# Interface mutations in a minibinder against isoprenyl transferase

The target was isoprenyl transferase from Bacillaceae.

Target sequence: MENKKLLHLLLSFIEAKKTFPFAQLTNLHYTAFGGKEDEVVHLSGAVELLALSFDILDDLEDLDNFEEPWMKIDSSVALNAATALYTVSLKMADELHSPYKGMIISVFHRLALQAMEGQHADLENRIETEEECTSMIEKKSGSLVALASVSGAMLATGEEQAIVEKYSYQIGLAAQIENDYRDLFHLHKNDLSSQKKSLALLYINREFNEHSKELSRFIAEGKSYEEQYGDAAAFKSKLFQSGVVHYLNVIKQIALQKASTLLAELPLPQHQIELLKSHLIINQSENKRRD

Starting binder sequence: EPSKPEYIDEKAEEYPEGEGADYVRVLRRLVNAAVKVGYKLQESGSEEDLKKFEKLADLMDKVHEAIENEFDSDDVDLDEIDDYIDSL

Backbone model:
């Protein structure tokens, strides 16, 4: 990359990251499927840059996460940087020293396009059913989890592991539900205030009780929670009384149970299956502290 | 968050026996039942299963409130809740 200003910008975005969750998924699956070489470091880096490019695009498209460095600069510059990160990720995948790199690049293309299809459906905001919303989330979020996980297993075995792809959709769904759950309580940025079609909004609009009826009307009117409820504690109480919190927790547990069942079907030794469960199932339910 | 496994596990450690353990046991049963009904909802989306889910969510709230109020609640009959879950 000959433009040093762009390179420094990309490096600054990478340096701002505190965690590398997609690289960790790739490493986890490579190791679990018997991989022992250092080439996984190169693949894991490619996967994380691809995920970063999608994070930047998502923030720009949703007008969210204004604390991130790419939201503090000209949106045109941030868009170009995301496109550059995407391109670098593909270049890194093409530079792999593996007889399987052609298959891995094919996985990158297929699942990245599937993630883009999910994002397109989300941006159109025309979803009407839980099934449609679940399918959108699996594509939008789950396809990137699958990309990381399947490509890691592919590097180790040369095989496209269908079971890994299937449970990755459930892991991505569970992660998105957890984000939606947290967003319910961020009163200035939640999906409810934007009237975005989400699992939470769809449930509330079924109006199962007096609280969900009240919330449904409140959301349709577009008022702030301060105007309607006076304080955050009252609004939070209404969310609990509507049942939406229980709904989100239950559908997350269902996704994780489906993932756990699929994990048990893997053709791997039991200790590797338990290691995968520990990182994919248990850590998602336990790792929610913020400092 | 009464329907999260972390909350239930924490309360099970806090109340390993006695009256509190009975409330925690029933809360765990309610969550498990809600998950089973949730599977049926995803398969069929039936109005009957939706009504079952709403009742389970309401019972979870009542049991949770009882736990947080040191088991002093007029709205909670654990045997009746156990019987309801058994009927599903």
């Amino acid at each position: 990359m000959e433009n040093k200003k762009l390179l420094h910008l990309l490096l600054s975005f990478i340096e701002a990251k505190k965690t590398f969750p997609f690289a960790q998924l790739t490493n986890l699956h490579y190791t679990a499927f018997g991989g022992k070489e250092d080439e996984v470091v190169h693949l894991s880096g490619a996967v994380e840059l691809l995920a970063l490019s999608f994070d930047i695009l998502d923030d720009l498209e949703d007008l969210d996460n204004f604390e991130e460095p790419w939201m503090k600069i000209d949106s045109s510059v941030a868009l170009n940087a995301a496109t550059a990160l995407y391109t670098v990720s593909l270049k890194m995948a093409d530079e792999l020293h593996s007889p399987y790199k052609g298959m891995i690049i094919s996985v990158f293309h297929r699942l990245a396009l599937q993630a883009m299809e999910g994002q397109h459906a989300d941006l159109e905001n025309r979803i009407e059913t839980e099934e449609e919303c679940t399918s959108m989330i699996e594509k939008k979020s789950g396809s990137l989890v699958a990309l990381a996980s399947v490509s890691g297993a592919m590097l180790a075995t040369g095989e496209e592991q269908a079971i890994v792809e299937k449970y990755s959709y459930q892991i991505g769904l569970a992660a998105q539900i957890e984000n939606d759950y947290r967003d319910l309580f961020h009163l200035h940025k939640n999906d409810l205030s934007s009237q975005k079609k989400s699992l939470a909004l769809l449930y509330i609009n079924r109006e199962f009780n007096e609280h969900s009826k009240e919330l449904s009307r409140f959301i349709a009117e577009g008022k702030s929670y301060e105007e309607q409820y006076g304080d955050a504690a009252a609004f939070k109480s209404k969310l609990f009384q509507s049942g939406v919190v229980h709904y989100l927790n239950v559908i997350k547990q269902i996704a994780l149970q489906k993932a756990s069942t699929l994990l048990a079907e893997l053709p791997l030794p039991q200790h590797q299956i338990e290691l995968l469960k520990s990182h994919l199932i248990i850590n998602q339910s336990e790792n929610k502290r913020r400092d | 968050e009464p329907s999260k496994p972390e909350y239930i596990d924490e309360k099970a450690e806090e109340y390993p026996e006695g009256e509190g353990a009975d409330y925690v046991r029933v809360l765990r049963r309610l969550v498990n039942a809600a998950v089973k009904v949730g599977y049926k909802l995803q398969e069929s989306g039936s109005e009957e299963d939706l009504k079952k889910f709403e009742k389970l969510a309401d019972l979870m709230d009542k049991v949770h409130e009882a736990i947080e109020n040191e088991f002093d609640s007029d709205d909670v009959d654990l045997d009746e809740i156990d019987d309801y879950i058994d009927s599903l």

All structures, and all gains, losses and ties in binding, were computed rather than measured.

## Helix 3 and the amino terminus

The first design combined Glu54Phe and Asp61Met in binder helix 3, where Glu54 had rested against target Phe208 and Asp61 had hydrogen-bonded to target His246. It was predicted to underperform the baseline, at this point the starting binder. No reliable pose emerged to show which hydrophobic replacement was responsible.

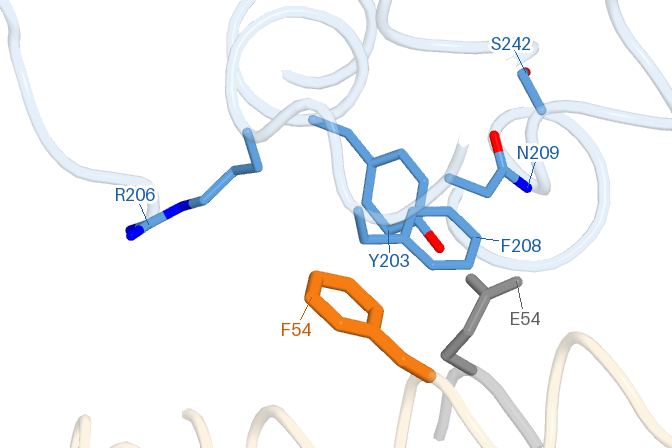
Glu54Phe near target Arg206, Phe208 and Asn209, with the old side chain gray, the new one orange and target residues blue. Only one of the repeated predictions is pictured each time, with dashes for its possible hydrogen bonds; the text counts only contacts that most of the models share.

Ser3Thr altered a loop serine that hydrogen-bonded to target His246, Asn249 and, through the backbone, Gln253. With it installed, the binder was expected to be equivalent, and the baseline stayed. Thr3 traded the His246 hydrogen bond for packing against His246 and Asn249, perhaps an even exchange.

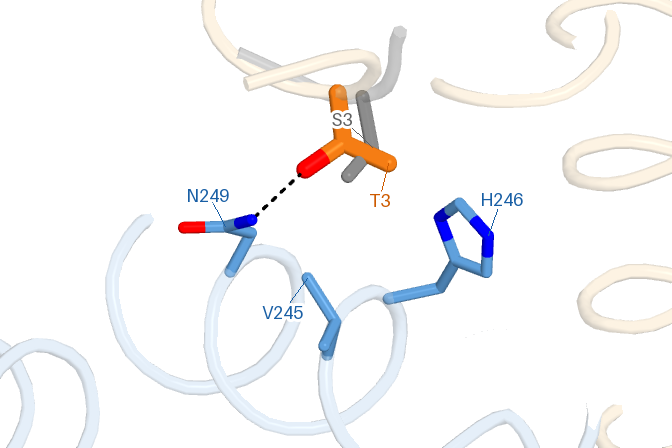
Ser3Thr beside target Val245, His246 and Asn249.

Pro5Gln replaced a proline near the start of helix 1 that lay against target Gln253. Its predicted affinity came out far behind the baseline. The binder could not be placed with confidence; the rigid ring may have been needed to orient the adjoining loop.

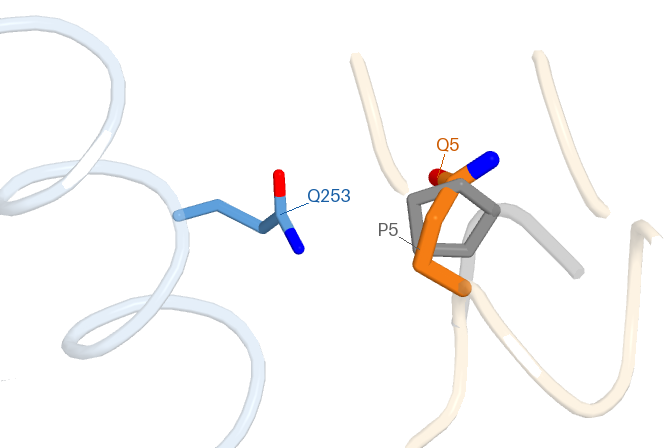
Pro5Gln beside target Gln253.

The next design paired Pro5Ile with Glu1Asp, shortening a glutamate that hydrogen-bonded to target Tyr181 and touched Phe240. Its modelled binding was judged far worse. No dependable pose was found, consistent with a need for proline, although Asp1 could also have contributed.

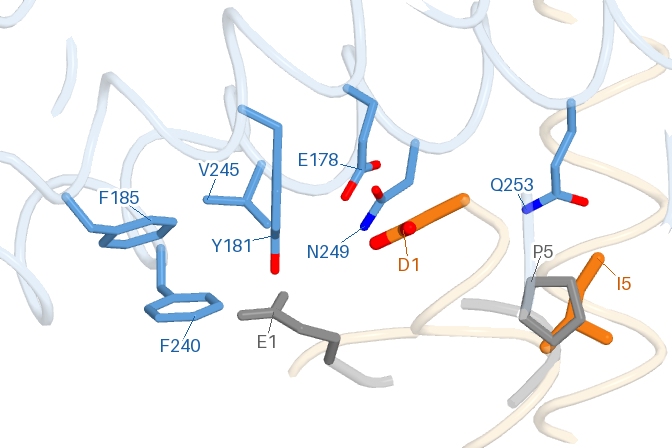
Glu1Asp and Pro5Ile, laid onto the earlier pose, near target Tyr181, Phe240 and Gln253.

## The amino terminus, helix 2 and the Leu50 contact

Lys4Leu removed a lysine that formed a salt bridge with target Glu178 and touched Tyr181 and Asn249. Alongside it, Tyr39Leu replaced a helix 2 ring that contacted target Ile254 and Lys258 and hydrogen-bonded to Gln257. Next to the baseline, this design was predicted to bind worse. Leu4 met target Asn249 and Leu39 kept the packing, but the salt bridge and Gln257 bond disappeared, either of which might explain the decline.

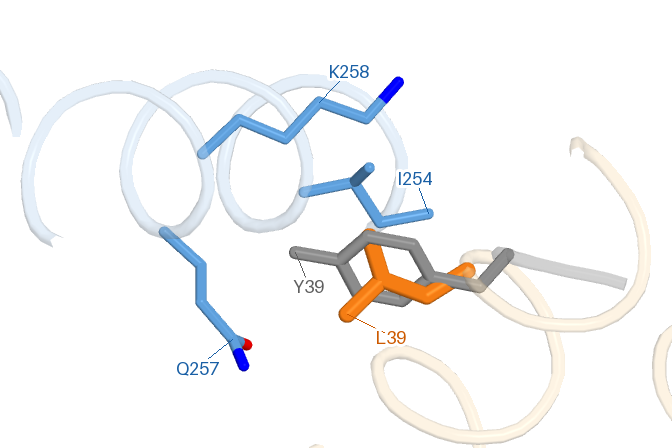
Tyr39Leu beside target Ile254, Gln257 and Lys258.

Pro2Val and Leu50Arg changed a loop proline touching target His246 and a helix 3 leucine touching target Arg206 and Phe208. The design was computed to bind far less strongly than the baseline. It had no trustworthy pose, so repulsion between binder Arg50 and target Arg206 remained only one possibility.

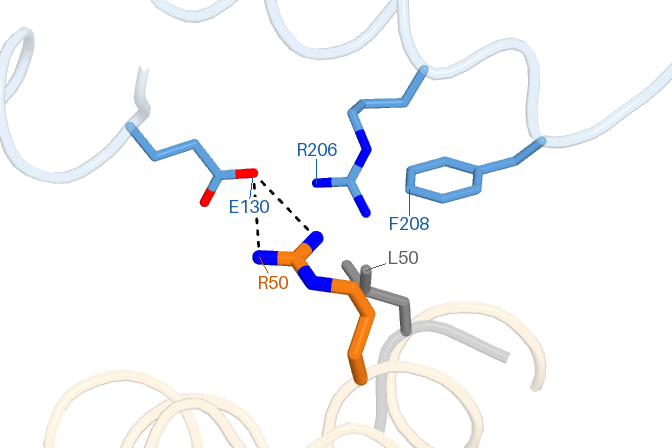
Leu50Arg near target Glu130, Arg206 and Phe208.

Pro5Thr and Tyr39Gly removed the rings lying against target Gln253 and against Ile254 and Lys258, respectively. This binder was predicted to underperform the baseline by a wide margin. Its placement was uncertain. Losing proline may have sufficed, though glycine also offers little packing and tends to destabilize helices.

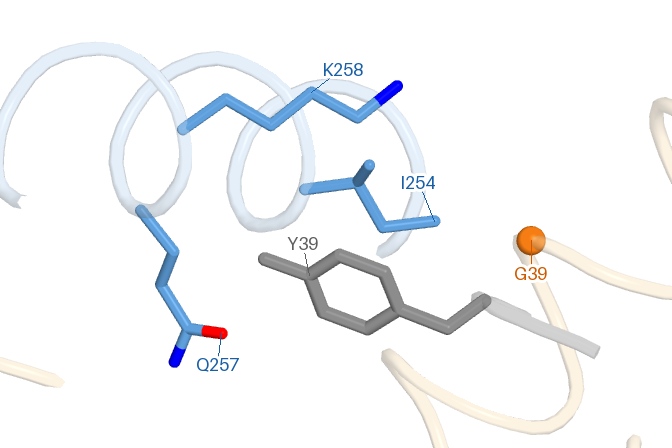
Tyr39Gly beside target Ile254, Gln257 and Lys258.

Glu1Asp, at the contact with target Tyr181 and Phe240, was next joined by Leu50Ile, at the contact with target Arg206 and Phe208. With both installed, the binder was expected to be far inferior. No convincing complex was obtained. Both mutations were conservative, suggesting that side-chain length or shape mattered at one site or both.

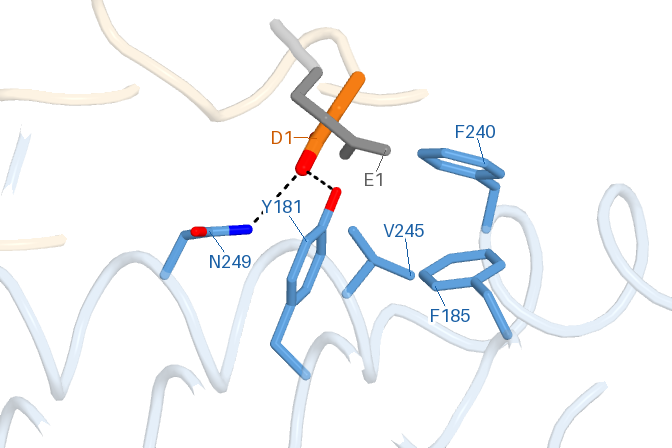
Glu1Asp near target Tyr181, Phe185 and Phe240.

Gly38Leu added bulk where helix 2 had only grazed target Ile254. Its computed affinity fell far behind the baseline. The binder found no well-defined position, possibly because leucine did not fit between helix 2 and the target.

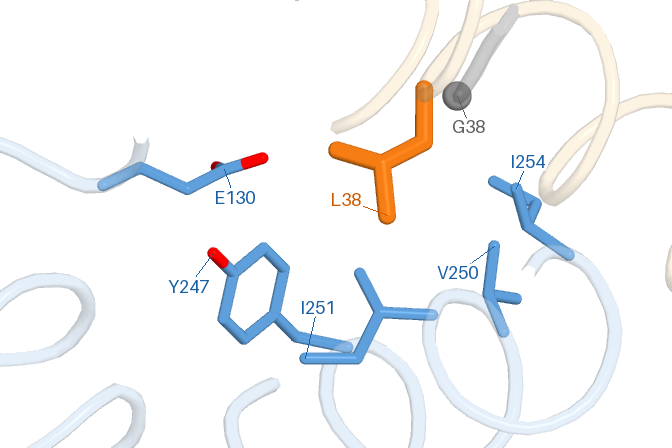
Gly38Leu, laid onto the earlier pose, near target Tyr247, Val250 and Ile254.

## The surface around target Phe240 and His246

Asp61Ala and His64Tyr changed two helix 3 residues: the aspartate bonded to target His246 and a histidine without a lasting target contact. The design was predicted to outbind the baseline by a large margin and replaced it. In a shifted pose, Tyr64 lay against target Phe240 and His246, while Ala61 made only glancing contacts. Binder Tyr7 reached target Phe240, Val245 and His246, and binder Glu1 left target Tyr181. Added aromatic packing and a smaller, uncharged residue 61 may both have helped; their effects were not separated.

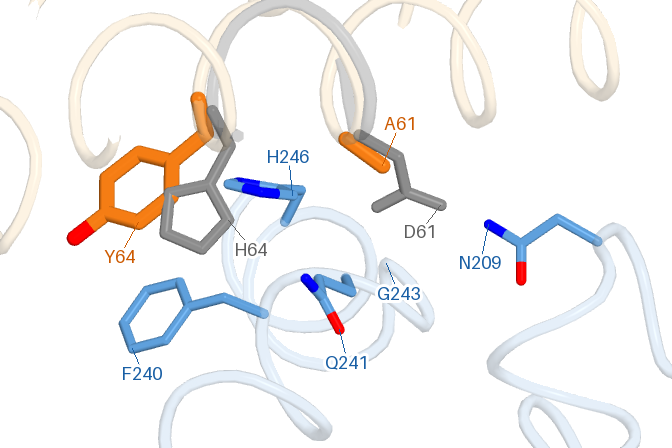
Asp61Ala and His64Tyr near target Phe240, Gln241 and His246, with the old binder laid onto the new pose.

Ala57Leu enlarged a helix 3 residue that scarcely reached target Tyr203. Next to the new baseline, it was predicted to bind better, and it was carried forward. Leu57 nestled against target Tyr203, His246 and Tyr247, probably filling space that alanine had left among these rings.

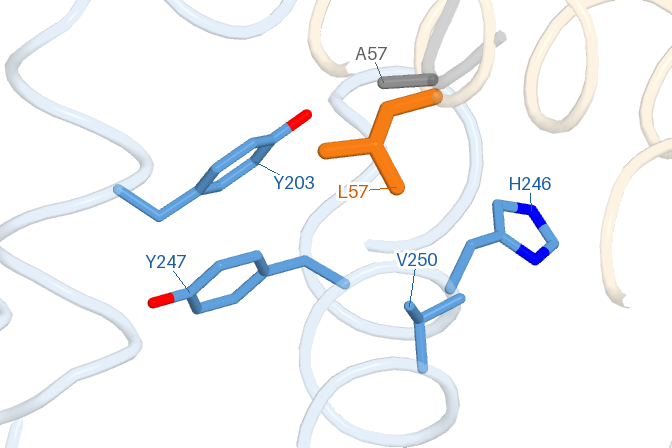
Ala57Leu among target Tyr203, His246, Tyr247 and Val250.

Lys4Leu, at a lysine now lacking a steady partner, was combined with Tyr64Phe, at the contact with target Phe240 and His246. The design was computed to bind about as strongly as the baseline and was not kept. Phe64 preserved both contacts, suggesting that the hydroxyl was dispensable. Leu4 engaged target Asn249 and binder Glu1 gained contacts, perhaps offsetting those lost by binder Tyr7.

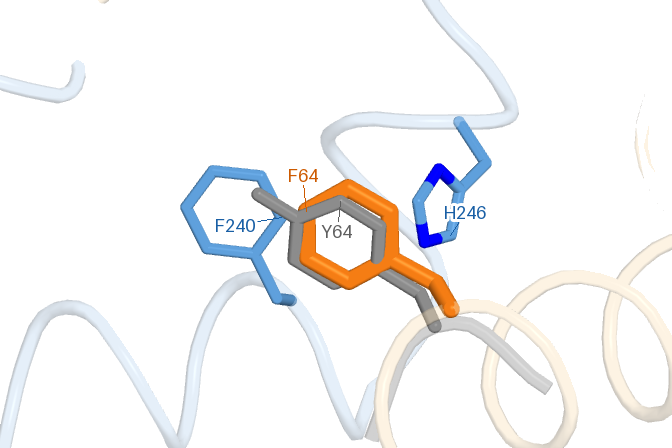
Tyr64Phe beside target Phe240 and His246.

Lys4Leu was then paired with Met60Thr, shortening a helix 3 side chain that spanned target His246 and Val250. This binder was predicted to roughly match the baseline, which was retained. The pose shifted, Thr60 kept only the His246 contact, and Leu4 touched target His246 and Asn249. Methionine's reach seemed unnecessary in this combination.

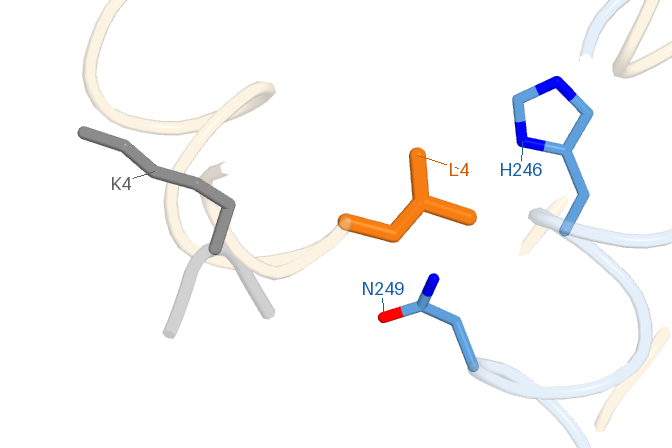
Lys4Leu near target His246 and Asn249, with the old binder laid onto the new pose.

Val35Thr altered a helix 2 valine touching target Val250, Gln253 and Ile254, while Tyr64Arg replaced the ring against target Phe240 and His246. With both installed, the binder was expected to be far inferior. Thr35 lost target Val250 and binder Tyr7 lost target Phe240, but Arg64 kept both neighbors. These modest changes did not fully explain the drop; burying more polar groups may have been costly.

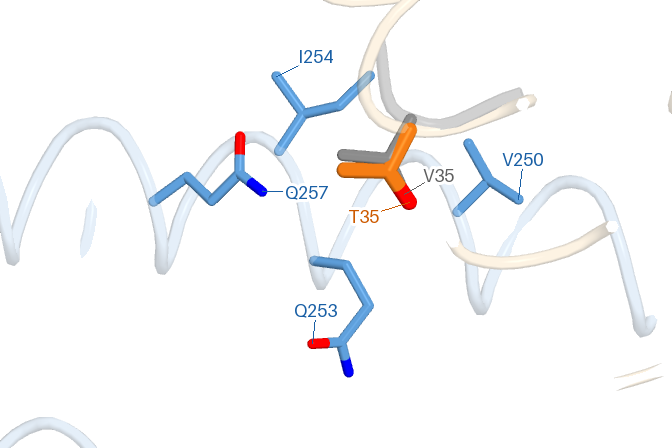
Val35Thr beside target Val250, Gln253 and Ile254.

## The surface around target Asn249 and Tyr181

Val31Phe, at a helix 2 residue that only brushed target Asn249, was combined with Lys4Leu at the unengaged lysine. Predicted affinity came out ahead, and both mutations entered the baseline. Phe31 covered target Asn249, Val250 and Gln253, while Leu4 touched Asn249 and made a backbone hydrogen bond with it. Binder Glu1 again gained contacts as Tyr7 lost them. The larger ring plausibly helped, since earlier Lys4Leu designs had brought no gain, but it was not tested alone.

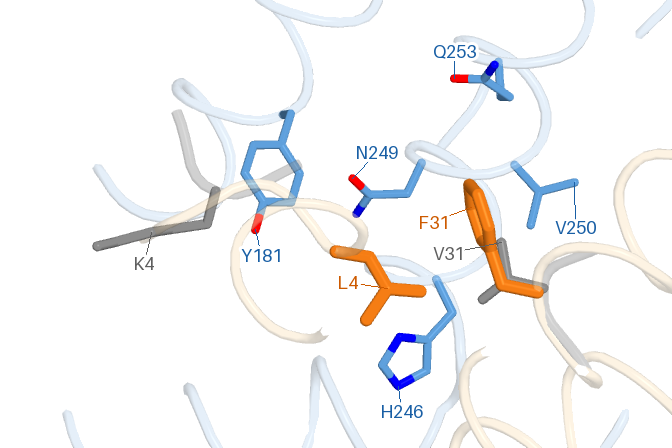
Val31Phe and Lys4Leu near target Asn249, Val250 and Gln253.

Leu4Lys restored lysine at the contact with target Asn249, and Ala34Gly removed a helix 2 methyl group resting on target Val250. Modelled binding was judged about equivalent, leaving the baseline unchanged. Lys4 disengaged, Gly34 hardly reached Val250, and binder Tyr7 regained contacts as Glu1 lost them. The amino-terminal region appeared to have two comparable arrangements.

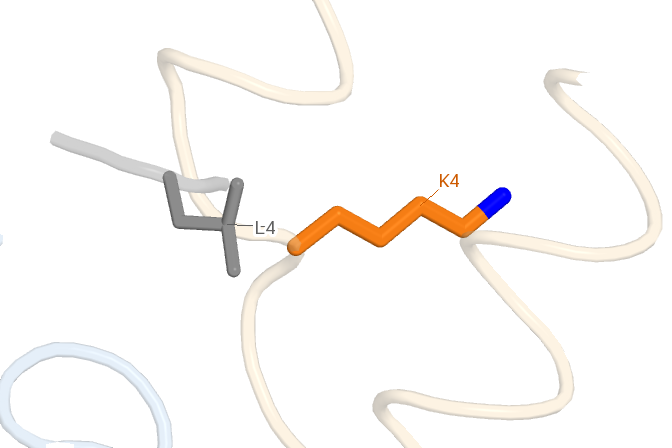
Leu4Lys, with the old binder laid onto the new pose and no target residue close enough to be drawn.

Glu1Met replaced a glutamate that touched target Tyr181 and Phe185 and formed a salt bridge with Lys236, while Tyr39Met replaced the ring against target Ile254 and Lys258. The design was predicted to bind about as well as the baseline and was not adopted. Met1 lay against target Tyr181, Phe185 and Phe240, and Met39 kept only Ile254. Extra hydrophobic packing may have balanced the lost interactions.

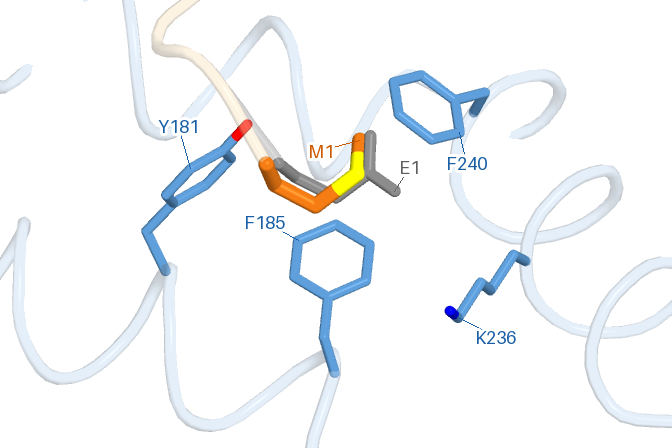
Glu1Met near target Tyr181, Phe185, Lys236 and Phe240.

## The interface as a whole

The best-ranked design carried Lys4Leu, Val31Phe, Ala57Leu, Asp61Ala and His64Tyr. It had a confidently modelled interface and was predicted to bind far better than the starting binder.

Final binder sequence: EPSLPEYIDEKAEEYPEGEGADYVRVLRRLFNAAVKVGYKLQESGSEEDLKKFEKLLDLMAKVYEAIENEFDSDDVDLDEIDDYIDSL

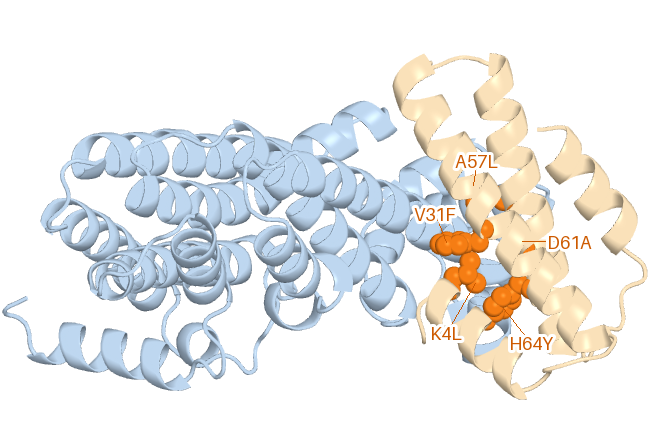
The final complex, with the target pale blue, the binder pale orange and side chains that differ from the start as orange spheres.

The predictions favored hydrophobic coverage of the target helix bearing His246, Tyr247 and Val250, and of nearby Tyr203 and Phe240. On the binder, this meant leucine at 57, an aromatic ring at 64 together with alanine at 61, and probably phenylalanine at 31. Polar contacts bordered this surface, with binder Gln42, Asp58 and Glu65 hydrogen-bonding to target Lys258, Asn209 and Gln241, respectively. Binder positions 3, 4, 34 and 60 tolerated some variation, and 1 and 39 accepted methionine together.

The predictions most clearly disfavored replacing binder Pro5 or putting a bulky residue at Gly38. Evidence from paired mutations also argued, less directly, against changing binder Leu50, shortening Glu1 to aspartate, or combining a polar residue at 35 with a charged one at 64.